The target is histone H1 from the red algal family Cyanidiaceae, possibly a single domain of the protein, and the binder is a nanobody.

Target sequence: MVGNNTEAGMAKFLELKAAFEDVYEDTTKFFEKGNKAAAVRARKKLLRLREIAQEMRVLIQQTKAQLEQEHKTARTSGGGGGLGADNQVSMGE

Starting nanobody: QVQLQESGGGLVQAGGSLRLSCAASGSITKIDAMGWYRQAPGKQREFVAISVSKYEYYAGSVKGRFTISRDNAKNTVYLQMNSLEPEDTAVYYCNVRIGRNDYWGQGTQVTVSA

Modelled complex:
Amino acid sequence: MVGNNTEAGMAKFLELKAAFEDVYEDTTKFFEKGNKAAAVRARKKLLRLREIAQEMRVLIQQTKAQLEQEHKTARTSGGGGGLGADNQVSMGE
Amino acid sequence: QVQLQESGGGLVQAGGSLRLSCAASGSITKIDAMGWYRQAPGKQREFVAISVSKYEYYAGSVKGRFTISRDNAKNTVYLQMNSLEPEDTAVYYCNVRIGRNDYWGQGTQVTVSA
């Protein structure tokens, strides 16, 4: 597969996967064992997980639009057009 | 607040190797992910590799040739690039994720001659 938004999308999904695994231990300590300190940590990590999930939703939207544009370009150009790479990751502020 | 220093780029013949480094410094709480992107002339910036937690992921065009690694004590990410081809010629950018913020390096030029 050629490098494009789909590969960057899989990288973002890996961030989501890692964030879920990070919260798993604290969530289970609270719900299975009643560890109150784990509740505080788990709520904080779940907020972060939600943030990454929202970024993923946006990225899916953007990638879908890119693929639709590439489909239109391929039909009109006879298949010779270049495909865009992932191009809009925020620069440091 | 966070500064990234890339190094290791240069000119190399096809089949050769280079190792890129990117050190993060400043007010760093927890680095969530570190990775590499590249931009060739006339093309958009594209994903190369990412390291997050115990996971690594590579673009298909570099898998098997490039290896990402981290030294967490130094807040440094590396990209070992082997079996380089002219198509790998690009400016390589380090990316570091801390919380909701993405930080980018200034880029380092890699040029692979035939």

Both chains are numbered sequentially, not by an antibody scheme. The site is mostly helical. One stretch of the target, from E7 to D22, offers the nonpolar M10, A11, L14 and A18 among charged residues, and another presents R48, E51 and E55. The nanobody initially meets the first mainly through CDR2 and the adjacent framework, and the second through CDR1 and CDR3. All structures and effects on binding described here are computed, and however reasonable they look, none has been measured.

Each mutant carries one substitution and is compared with the current lead, at first the starting nanobody. T29S, in CDR1, leaves the prediction essentially unchanged. Neither threonine nor serine keeps a stable contact with the target, so the lost methyl group has no evident role at the interface.

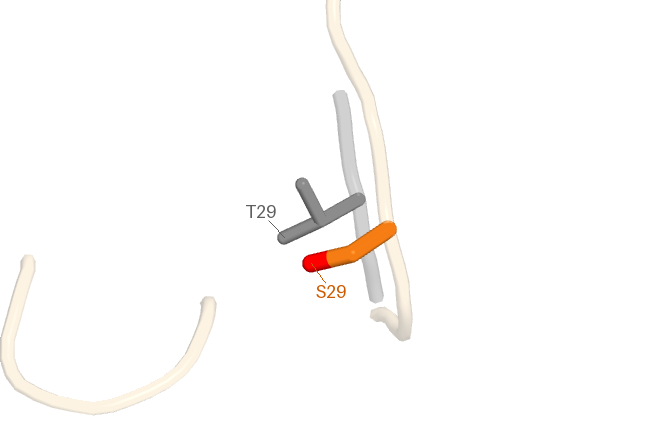
T29S, with no target residue near enough to draw; close-ups show the old side chain in gray, the new one in orange and target residues in blue. Dashes in these pictures mark polar contacts in a single prediction; some don't hold up in repeat predictions, and the text doesn't count them.

N95L, at the base of CDR3, is disfavored by the calculation. Neither side chain engages the target consistently, so the contacts do not explain the result. A leucine here may alter how the loop is supported.

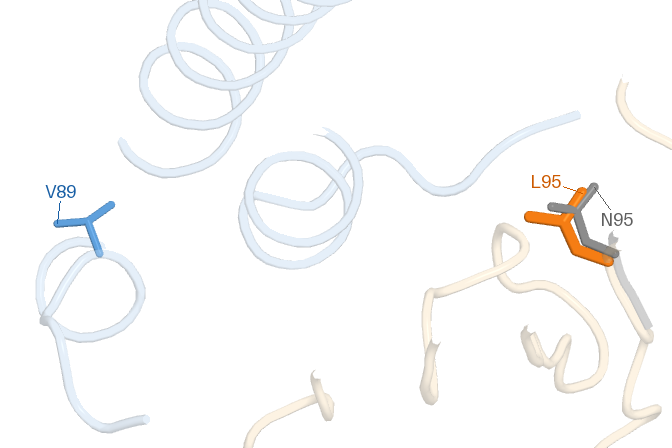
N95L, with target residue V89.

With Y57W, in CDR2, the mutant ranks worse. The tyrosine lies against the target's E7, M10 and A11, whereas the tryptophan mutant cannot be placed reliably on the target. The larger, rigid double ring may fit poorly against this part of the helix.

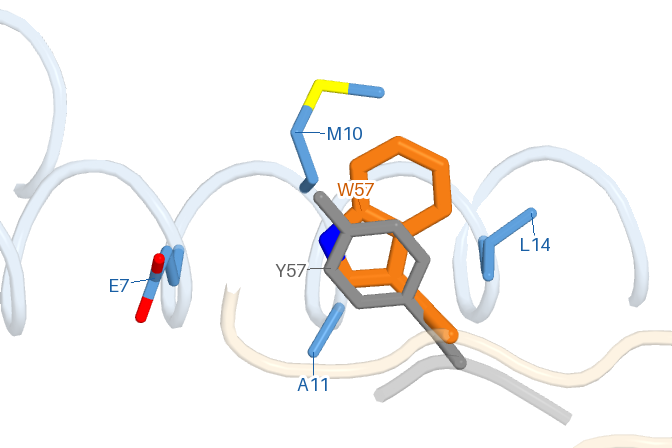
Y57W, with target residues E7, M10, A11 and L14.

Y57F comes out about level with the current lead. Phenylalanine covers the same target residues, E7, M10 and A11, which suggests that the tyrosine hydroxyl contributes little.

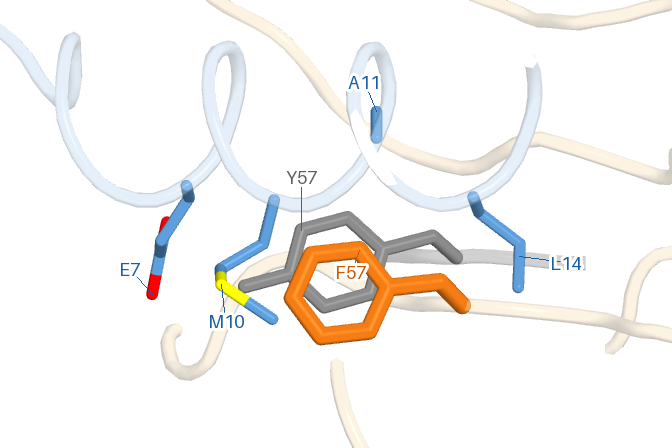
Y57F, with target residues E7, M10, A11 and L14.

The neighboring CDR2 substitution E56T also makes no appreciable difference to the ranking. The pose shifts, but threonine, like glutamate, only grazes the target's L14. Removing the negative charge is not in itself enough to help.

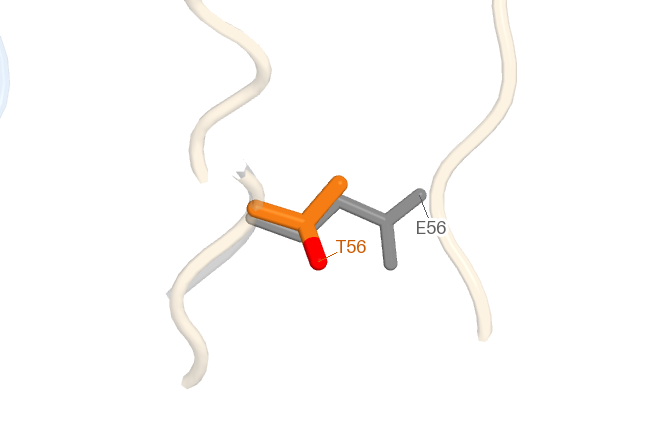
E56T, with no target residue near enough to draw.

For I50T, in CDR2, the calculation shows no clear preference. Isoleucine touches the target's A11 and E15, and the smaller threonine keeps only A11. The nanobody's R97 meanwhile settles more closely against E15, perhaps making up the loss.

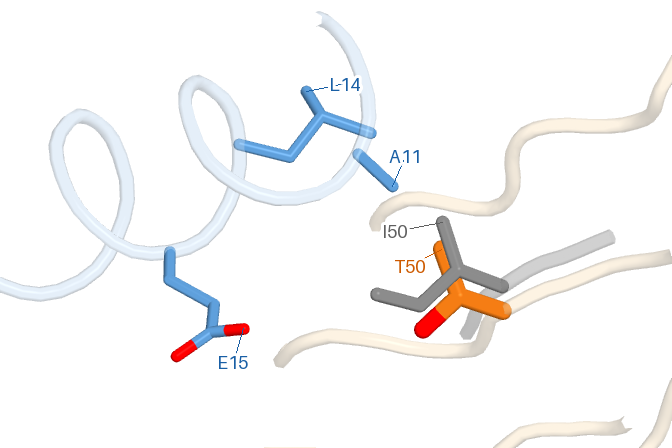
I50T, with target residues A11, L14 and E15.

R97Y, in CDR3, comes out far behind in the prediction. Arginine forms salt bridges with the target's E15 and E55, linking the two helical stretches despite the like charge of its K12 nearby. With tyrosine, no dependable binding arrangement emerges. A neutral ring cannot replace those charge pairs, which are probably central to positioning the nanobody.

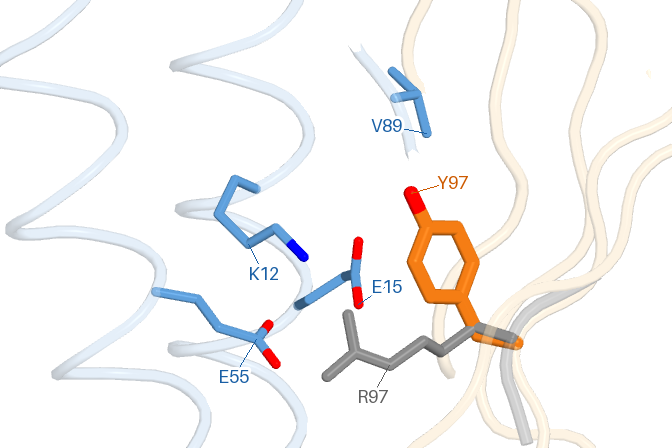
R97Y laid onto the earlier design's pose, with target residues K12, E15, E55 and V89.

S53G, in CDR2, ranks much the same as the current lead, which is still the starting nanobody. Serine and glycine both merely brush the target's A18, so little seems to depend on the serine side chain.

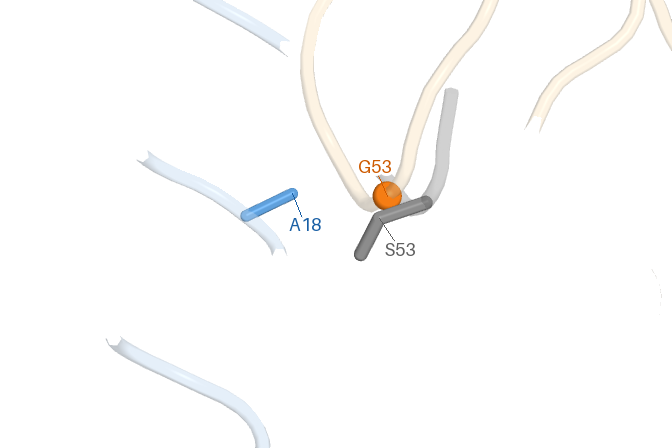
S53G, with target residue A18.

With E56I, the modelled interface improves. The pose shifts, and where glutamate only skimmed the target's L14, isoleucine rests against G92 and forms backbone hydrogen bonds with S90, both in the target's C-terminal tail. Backbone bonds do not require isoleucine, but its nonpolar bulk may help the tail settle here, as threonine does not. This glycine-rich tail is likely to be flexible, so the explanation is tentative. The mutant becomes the current lead.

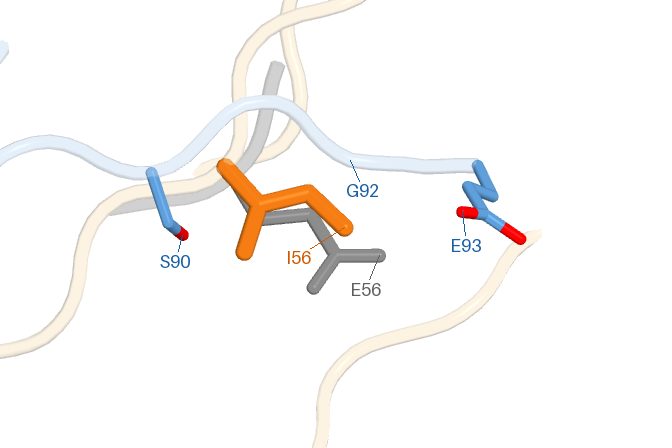
E56I, with the old binder laid onto the new pose and target residues S90, G92 and E93.

On this background, the CDR2 substitution Y55L ranks worse. Tyrosine lies across the target's L14, K17, E21 and M91 and hydrogen-bonds to E21. Leucine keeps L14 and K17 and picks up A18, but gives up M91 and E21. As the pose shifts, the nanobody's Y57 loses the target's L14, while V52 gains A18 and the G99 backbone bonds to R48. These gains apparently do not replace a long ring with a polar tip.

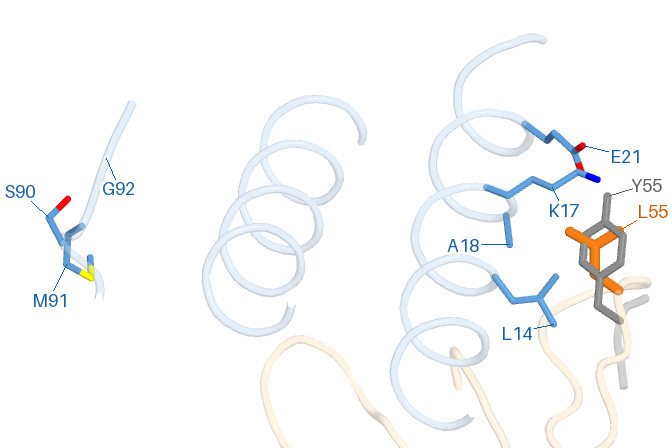
Y55L, with target residues L14, K17, A18, E21, S90, M91 and G92.

S53R falls behind in the prediction. In place of serine's marginal contact with the target's A18, arginine makes a salt bridge with D22, and the nanobody's G99 gains a backbone hydrogen bond to R48. However, the nanobody's I50 and Y57 lose their contacts with E15 and A11, respectively, and its R97 comes near the target's similarly charged R48. A new charge pair at the edge seems to cost more at the center than it supplies.

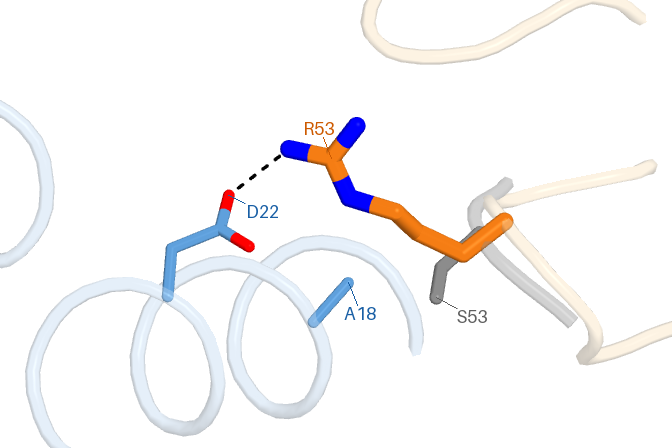
S53R, with target residues A18 and D22.

The calculation disfavors A59H, at the end of CDR2. Alanine hardly reaches the target's N4 and E7, whereas histidine leans on E7 and hydrogen-bonds to it. The added contacts do not account for the decline, although the cost of confining a larger polar group could contribute.

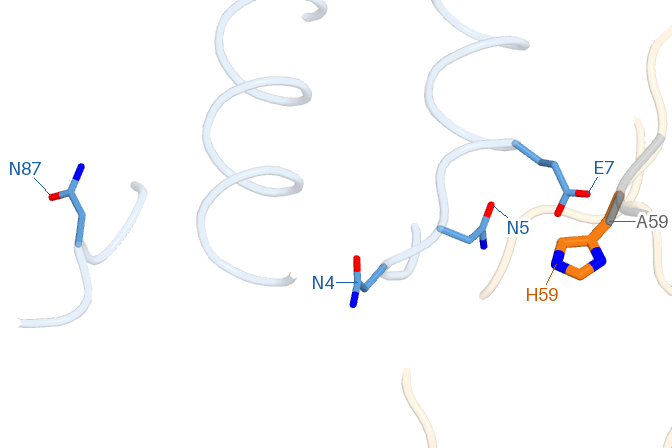
A59H, with target residues N4, N5, E7 and N87.

D102N, in CDR3, comes out ahead in the prediction. Aspartate has no lasting contact with the target, but asparagine forms a hydrogen bond with its E55. The amide is similar in size and can donate a hydrogen bond to a glutamate that the original carboxylate would repel, which plausibly explains the gain. The current lead now carries both E56I and D102N.

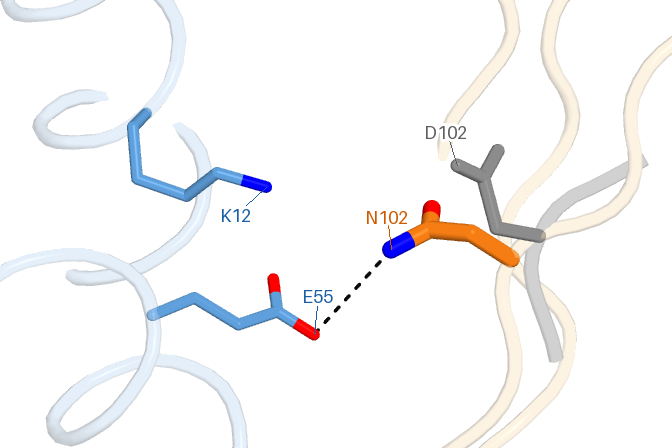
D102N, with target residues K12 and E55.

The modelled interface deteriorates with Y55H. In the current lead, tyrosine spans the target's L14, K17, A18 and E21, but the shorter histidine retains only L14, and the nanobody's Y57 loses its own contact with L14. As with leucine, the hydrogen bond to E21 disappears. A ring alone is evidently insufficient, and tyrosine's reach and hydroxyl may both matter.

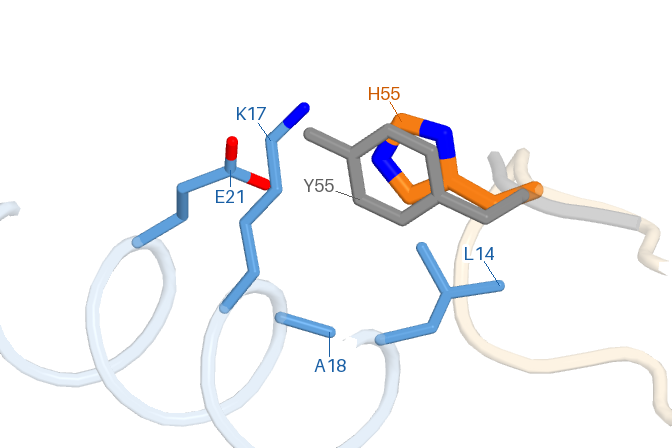
Y55H, with target residues L14, K17, A18 and E21.

V52N, in CDR2, is strongly disfavored by the calculation. Valine sits against the target's L14 and E15, while asparagine makes only glancing contact with these and A18. The pose shifts, and the nanobody's Y57 loses contact with the target's E7. A polar amide is probably a poor partner for the nonpolar surface around L14.

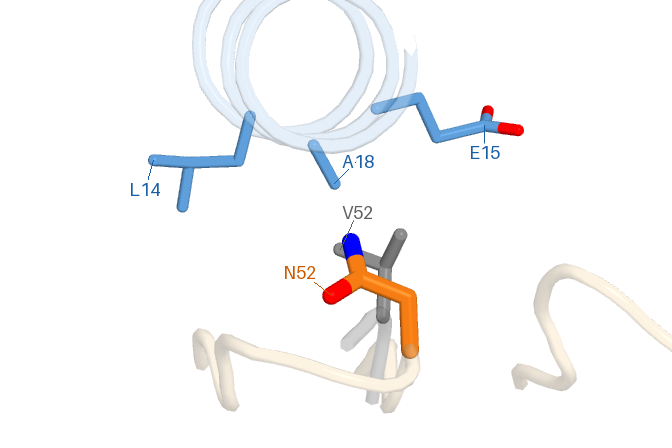
V52N, with target residues L14, E15 and A18.

Y57R leaves the ranking about where it was. Of the tyrosine's target partners, E7, M10, A11 and L14, arginine keeps only M10, and the nanobody's V52 loses contact with E15. The contacts do not show why this is tolerated. Arginine's flexibility may let it adapt where tryptophan cannot, and an aromatic ring appears not to be essential here.

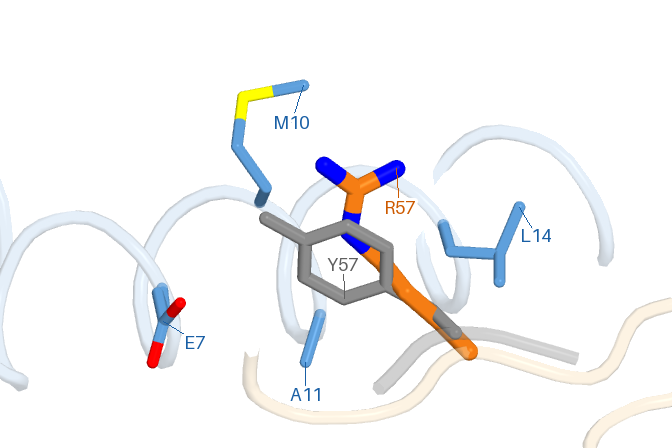
Y57R, with target residues E7, M10, A11 and L14.

The best design overall therefore combines E56I and D102N. It ranks far better than the starting nanobody in the prediction, although its modelled interface carries only moderate confidence. The tail contacts seen when I56 is introduced are not among those of the final model, so the basis of that gain remains uncertain.

Final nanobody: QVQLQESGGGLVQAGGSLRLSCAASGSITKIDAMGWYRQAPGKQREFVAISVSKYIYYAGSVKGRFTISRDNAKNTVYLQMNSLEPEDTAVYYCNVRIGRNNYWGQGTQVTVSA

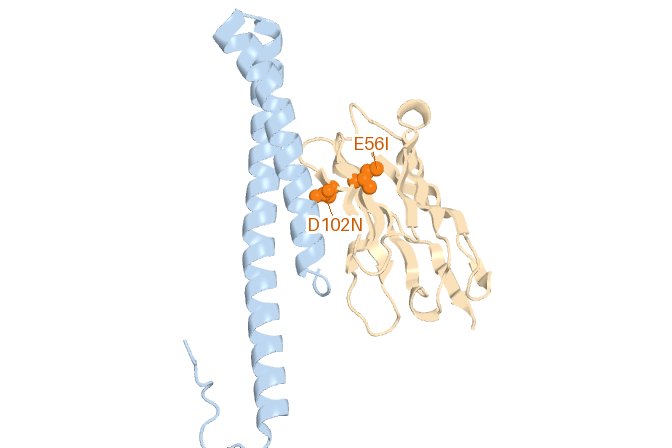
The final complex, with the target in pale blue, the nanobody in pale orange and the side chains changed by E56I and D102N as orange spheres.

For this target, the predictions favor a binder that combines close nonpolar contact around L14 with complementary chemistry at the surrounding glutamates. The nanobody's arginine at 97 pairs with the target's E15 and E55, a compact hydrophobic valine at 52 covers L14, and tyrosine at 55 reaches along the helix to E21. A neutral hydrogen-bond donor is preferred at 102, facing the target's E55, and isoleucine at 56. The nanobody's F47, against the target's E7, A8 and A11, and its D32, paired with R48, persist from start to finish but are untested.

Elsewhere in the nanobody, the calculation tolerates serine at 29, threonine at 50, glycine at 53, and phenylalanine or arginine at 57. It argues against trading the charge at 97 for a ring, placing an amide at 52, shortening the side chain at 55, or introducing tryptophan at 57 or leucine at 95. It also disfavors the larger side chains tried at 53 and 59, where an added salt bridge or hydrogen bond still leaves the design predicted to be worse.